Scientist: A site that mixes an exposed strand edge, hydrophobic side chains and charges poses a chemical problem: a binder must displace water without stranding polar groups. Our target is a peptidase A2 domain-containing protein from Chryseobacterium.

Target sequence: MKHVVTFLVLLFYIAVSAQKAPTILPFSLENNSIYVHCKVNETDSIKFLFDTGADGSVININSKKKVPLQIGGKSQNRGSNGTNTVDYSNHNTIQFGDIQKKEIQFTLIPYESAHFDGVFGTDLMKGKTIEINYHKKEIRFMKKATSLLIWQDMRK

Starting minibinder: MDSLILSFDELSPDRFKFELIASSEPGGKIKEQRISAEVPKSDMSREFRAGLQEVFRRLEALA

Here is the predicted structure of the unmutated complex.
Amino acid sequence: MKHVVTFLVLLFYIAVSAQKAPTILPFSLENNSIYVHCKVNETDSIKFLFDTGADGSVININSKKKVPLQIGGKSQNRGSNGTNTVDYSNHNTIQFGDIQKKEIQFTLIPYESAHFDGVFGTDLMKGKTIEINYHKKEIRFMKKATSLLIWQDMRK
Amino acid sequence: MDSLILSFDELSPDRFKFELIASSEPGGKIKEQRISAEVPKSDMSREFRAGLQEVFRRLEALA
Repeated sequence: MKHVVTFLVLLFYIAVSAQKAPTILPFSLENNSIYVHCKVNETDSIKFLFDTGADGSVININSKKKVPLQIGGKSQNRGSNGTNTVDYSNHNTIQFGDIQKKEIQFTLIPYESAHFDGVFGTDLMKGKTIEINYHKKEIRFMKKATSLLIWQDMRK
Repeated sequence: MDSLILSFDELSPDRFKFELIASSEPGGKIKEQRISAEVPKSDMSREFRAGLQEVFRRLEALA
């Protein structure tokens, strides 16, 4: 019984190891915040705050001249002073590394004195295992796998 | 801290699971801290952020 389970685990590991190469996205670390570059709707690369605490992704209203967006309606945004109505844009495409995601909704928020063009939220991270490597300053996006085995391989 | 691994799983429309693995290699020895949680979707942002802070805190305490 134990040998069959061990054998099946090894077969699963081999199959997982044959997955496509992970997407690698370089980042900059500025005041303990992570920034990445993405393209939205065939733009030049623009700067995103990588925020694991944000449910949805955002485009800074002050950057809308850089990003061709259609206003799709209004939504409510929770701020420090309660809920405010903000615009949103639907049917967007974002590219980061070799990943492309279609049908993305962006909330449009004015960020005062921000040097970033958008917020990269968890809506763009779902279905992936993500490694943030602070030494290399790289983010890897991987299909779900046994993390210990992948972790050991990445340390070589 | 050298690396952070994150994953998100939707268990049902109202429940999410996340896993966090923080690691460092001080002096060539790997130190690792893990946190996982199953939370309601409405709590996901708060609980994930709290888990992130805690896994960093635990790893720093081992240094």

How do they meet?

Colleague: The structures and binding effects here, however plausible, are computed rather than measured. The binder's first strand pairs with a target strand, with D2, L4 and L6 making backbone hydrogen bonds to target Y134, I132 and I130. Binder F8 rests against target T122 and M125, and D9 forms a salt bridge with target K144. Each design mutates the parent sequence, meaning the best binder so far, and is compared with it.

Scientist: What does S3→D + F16→L do?

Colleague: Predicted binding is weaker, so the parent stays. S3 only grazes the target around E131 to Y134, while F16 lies against target K126. The variant has no reliable pose, leaving the responsible mutation unclear.

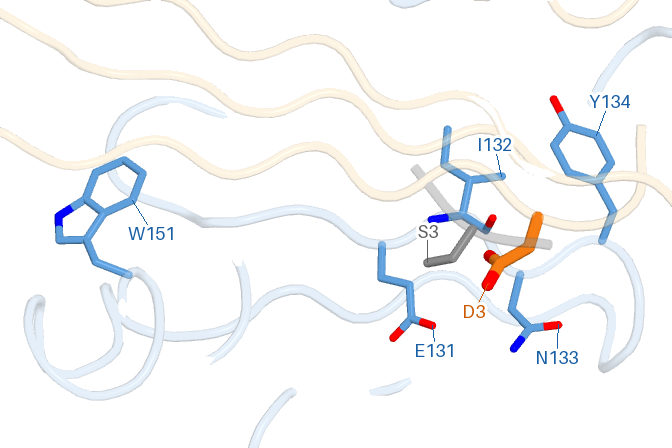
S3→D near target E131, N133 and Y134, with the old side chain gray, the new orange and target residues blue. The close-ups each come from a single predicted structure, whose polar contacts are dashed; some don't hold up in repeat predictions, and the text doesn't count them.

Scientist: And E25→F?

Colleague: It is computed to be about neutral and is not kept. Neither side chain holds a lasting target contact from this loop, although binder S3 now touches target E131.

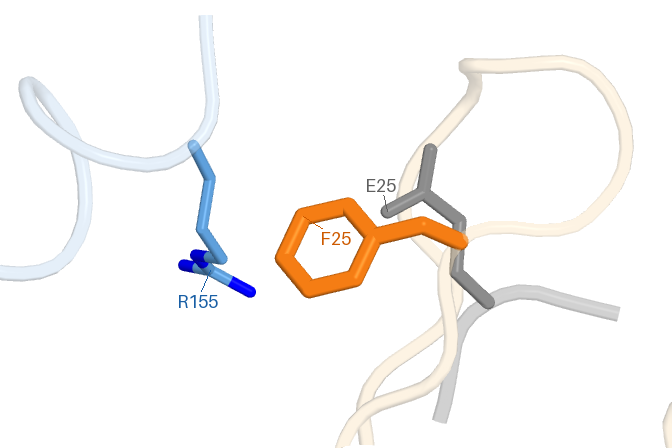
E25→F with target R155.

Scientist: What about F16→D + E25→Y?

Colleague: Predicted binding hardly changes, and the parent stands. D16 replaces packing against target K126 with a salt bridge, and Y25 reaches target M154. Binder K41, however, now sits near the like-charged K126, so gains and costs may cancel.

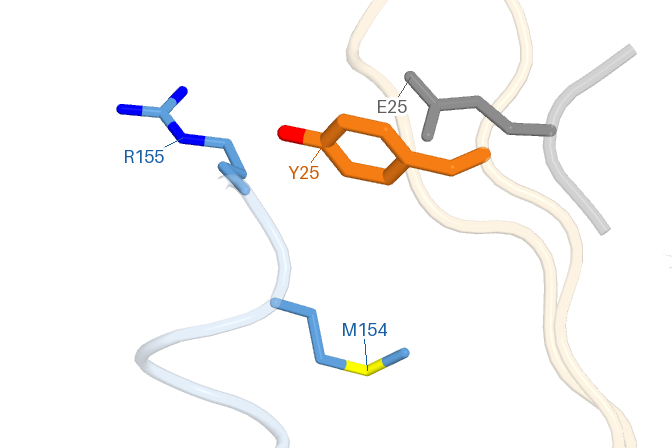
E25→Y with target M154 and R155.

Scientist: How does I5→M + S7→Q fare?

Colleague: Predicted binding is stronger, making this the parent sequence. M5 keeps isoleucine's contacts with target E131 and W151 and adds L148. Where serine scarcely reaches the target, the longer Q7 hydrogen-bonds to its T129 and A145 backbone and lies against K144 and L148. Binder E19 and I21 also engage target L148.

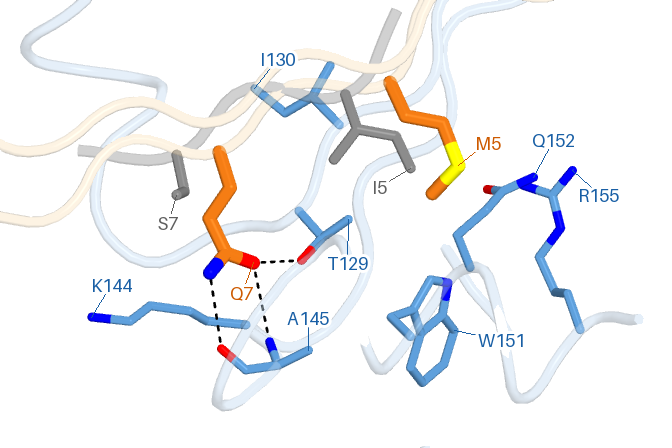
I5→M + S7→Q among target T129, K144, A145 and W151.

Scientist: What happens with the reversion M5→I?

Colleague: It is computed to be favorable and is carried forward. I5 retains target E131 but loses L148 and W151 here, so contacts don't explain the gain; isoleucine's preference for strands might. Only S7→Q now differs from the start, which credits the net improvement to glutamine.

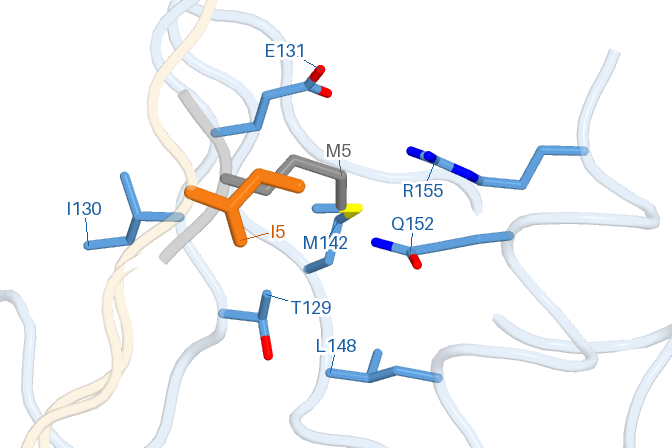
M5→I near target E131 and L148.

Scientist: And L4→N + S45→E?

Colleague: Predicted binding is much weaker, and both are dropped. In the parent, L4 covers target I132, and S45, on the helix, hydrogen-bonds to target D55 and the G53 backbone. No dependable pose emerges, but asparagine may suit the nonpolar contact poorly, and glutamate may repel D55.

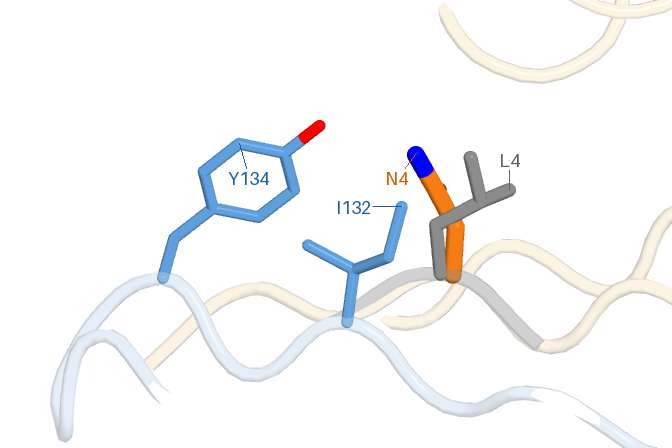
L4→N laid onto the parent's pose, beside target I132 and Y134.

Scientist: What comes of D2→Q + I5→A?

Colleague: The pair is computed to be strongly unfavorable, so the parent remains. D2 pairs with the backbone of target Y134, and I5 leans on target E131. The variant's placement is uncertain, though alanine plausibly sacrifices both packing and strand stability.

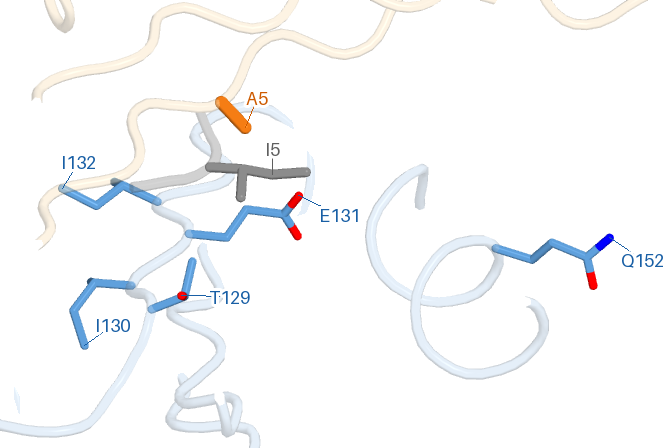
I5→A opposite target T129 through I132.

Scientist: How about F8→L + R49→L?

Colleague: This design has far weaker predicted binding and is set aside. L8 keeps target T122 and gains a backbone hydrogen bond with G127, but loses M125. On the helix, L49 gives up arginine's glancing contact with target G53. These modest changes don't clearly account for so large a drop.

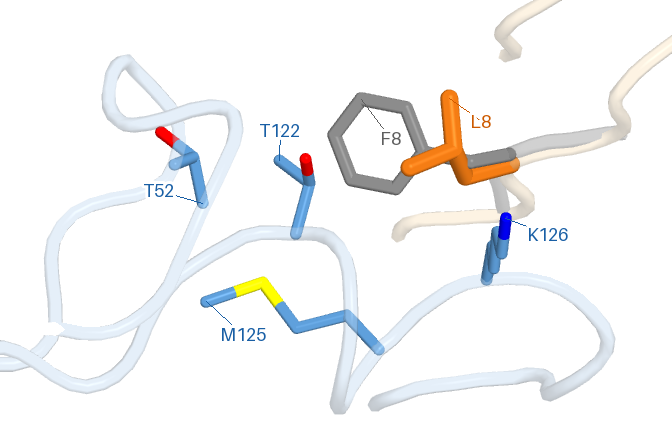
F8→L near target T122, M125 and K126.

Scientist: What does M1→E + Q7→E give?

Colleague: Much weaker predicted binding, so neither is retained. The parent's M1 rests on target Y134, while Q7 engages target T129 and K144. The variant cannot be placed confidently. Glutamate lacks glutamine's side-chain hydrogen-bond donor, which might matter despite the nearby lysine, but losing methionine could also contribute.

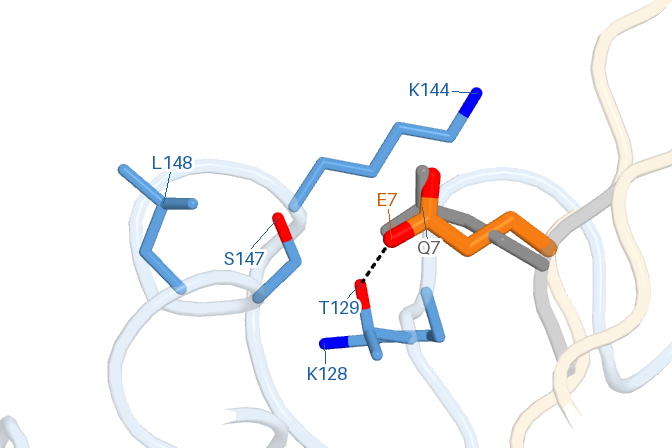
Q7→E near target K128, T129 and K144.

Scientist: And L6→Q + F48→V?

Colleague: That is computed to be highly unfavorable, leaving the parent in place. L6 sits against target I130, and the helix's F48 against target T52. Without a trustworthy new pose, I can only infer that a polar amide and a smaller side chain cover this surface poorly.

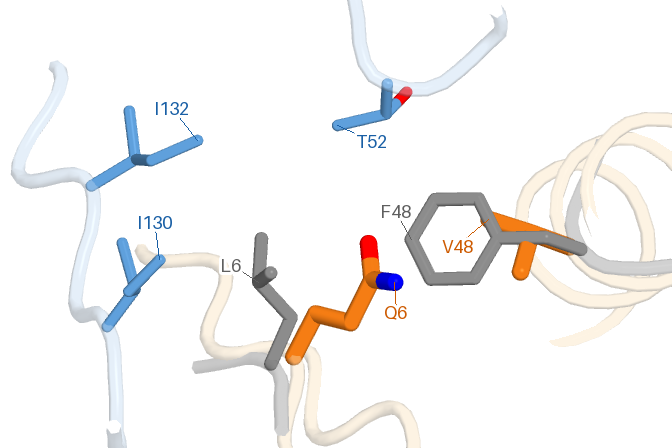
L6→Q + F48→V laid onto the parent's pose, with target T52, I130 and I132.

Scientist: What about M1→F + R34→V?

Colleague: Predicted binding weakens, and the parent is unchanged. F1 touches target Y134 as methionine does, and V34, on the third strand, settles against target L149 and Q152, which arginine only brushes. The contacts leave this loss unexplained.

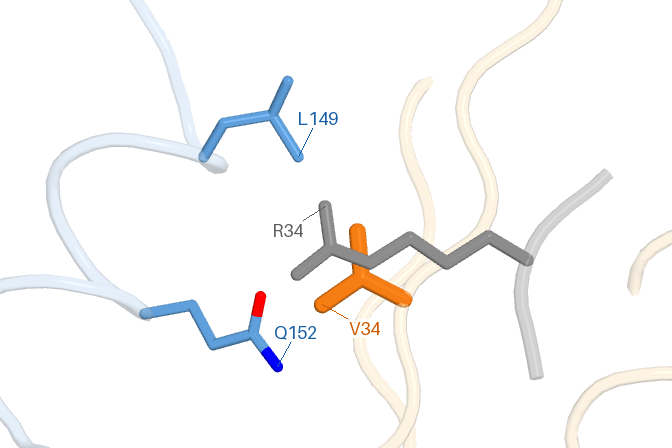
R34→V beside target L149 and Q152.

Scientist: How does D2→I + S3→W turn out?

Colleague: Binding is predicted to be far weaker, so it is discarded. W3 reaches target H135, but I2 loses the backbone pairing with target Y134. The binder shifts, breaking the packing of M1 and L6 and the hydrogen bond from Q7 to target T129. The strand's beginning may not accommodate this bulkier pair.

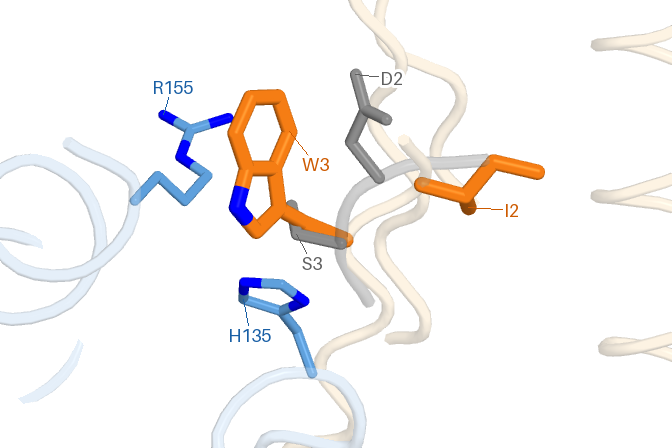
D2→I + S3→W with target H135 and R155, the old binder laid onto the new pose.

Scientist: And L6→F + F8→I?

Colleague: The pair is computed to be favorable and joins the parent sequence. F6 preserves leucine's backbone bond and packing with target I130, and adds F50, T52, M125 and I132. I8 touches target T122 and K126 and bonds to the G127 backbone. The ring seems to fill a hydrophobic pocket, taking over M125 from position 8, though neither mutation is tested alone.

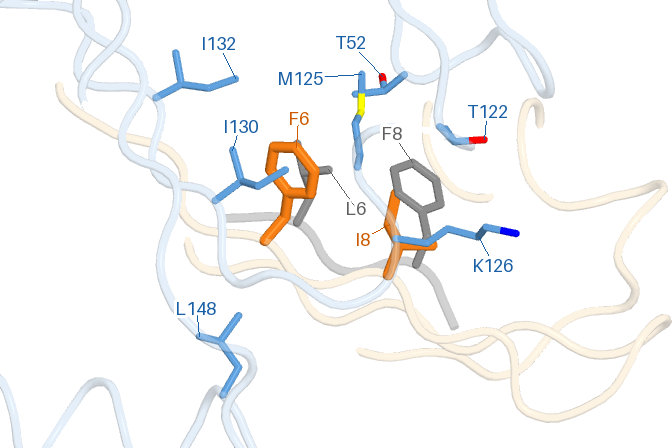
L6→F + F8→I among target T52, T122, M125, I130 and I132.

Scientist: What does L4→M + F16→L do?

Colleague: Predicted binding is much weaker; neither carries forward. M4 keeps the backbone bond to target I132, but L16 largely loses target K126. The pose moves: binder S3 gains a hydrogen bond to target E131, while M1, I5 and Q7 lose target Y134, L148 and A145, respectively. F16→L now appears in two losing designs, but never alone.

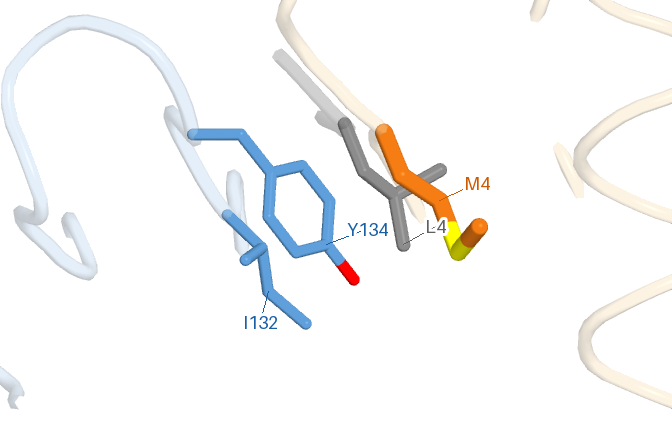
L4→M beside target I132 and Y134.

Scientist: How about S45→I + R49→Q?

Colleague: Stronger predicted binding makes this the new parent. Serine touches target G53, whereas I45 spans G53, D55 and T122. Arginine merely skims G53, whereas Q49 lies against it and hydrogen-bonds to the backbone and side chain of target T52. Together they probably seat the helix more snugly on this loop.

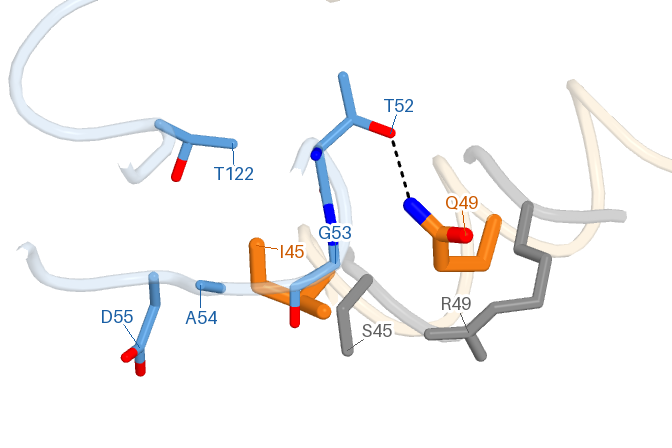
S45→I + R49→Q with target T52, G53, D55 and T122.

Scientist: And D9→T + F16→Y?

Colleague: Predicted binding is about the same, so the parent holds. T9 exchanges the salt bridge with target K144 for packing, while Y16 adds a hydrogen bond to target K126. Binder R34 gains a bond to the target's L149 backbone, and I21 loses target Q152. These trades may balance.

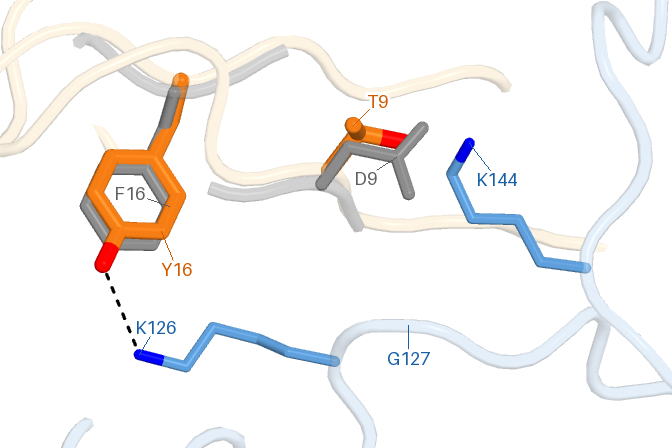
D9→T + F16→Y with target K126, G127 and K144.

Scientist: Which design is best overall?

Colleague: The one carrying L6→F + S7→Q + F8→I + S45→I + R49→Q, with a confidently modelled interface and far stronger predicted binding than the start: MDSLIFQIDELSPDRFKFELIASSEPGGKIKEQRISAEVPKSDMIREFQAGLQEVFRRLEALA

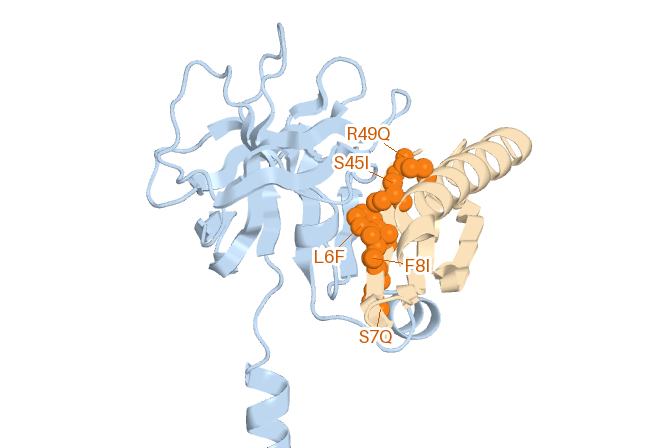
The final complex, with the target pale blue, the binder pale orange and side chains that differ from the start as orange spheres.

Scientist: So what does this target want from a binder?

Colleague: The predictions favor a strand paired to the target through binder positions 2, 4, 6 and 8. Along it, they favor nonpolar L4, I5 and I8, an aromatic ring at 6 for the pocket around target M125 and I130, and glutamine at 7 to bond with target T129 and A145. On the binder's helix, nonpolar I45 and F48 and the amide of Q49 suit the target loop from T52 to D55.

Binder position 25 looks tolerant, as do 9 and 16 in some combinations. The predictions argue against polar replacements at 4 and 6, shrinking 5 or 48, acids at 7 or 45, bulk at 2 and 3, and leucine at 16, although each warning comes from paired mutations. Extra contacts alone do not guarantee stronger predicted binding.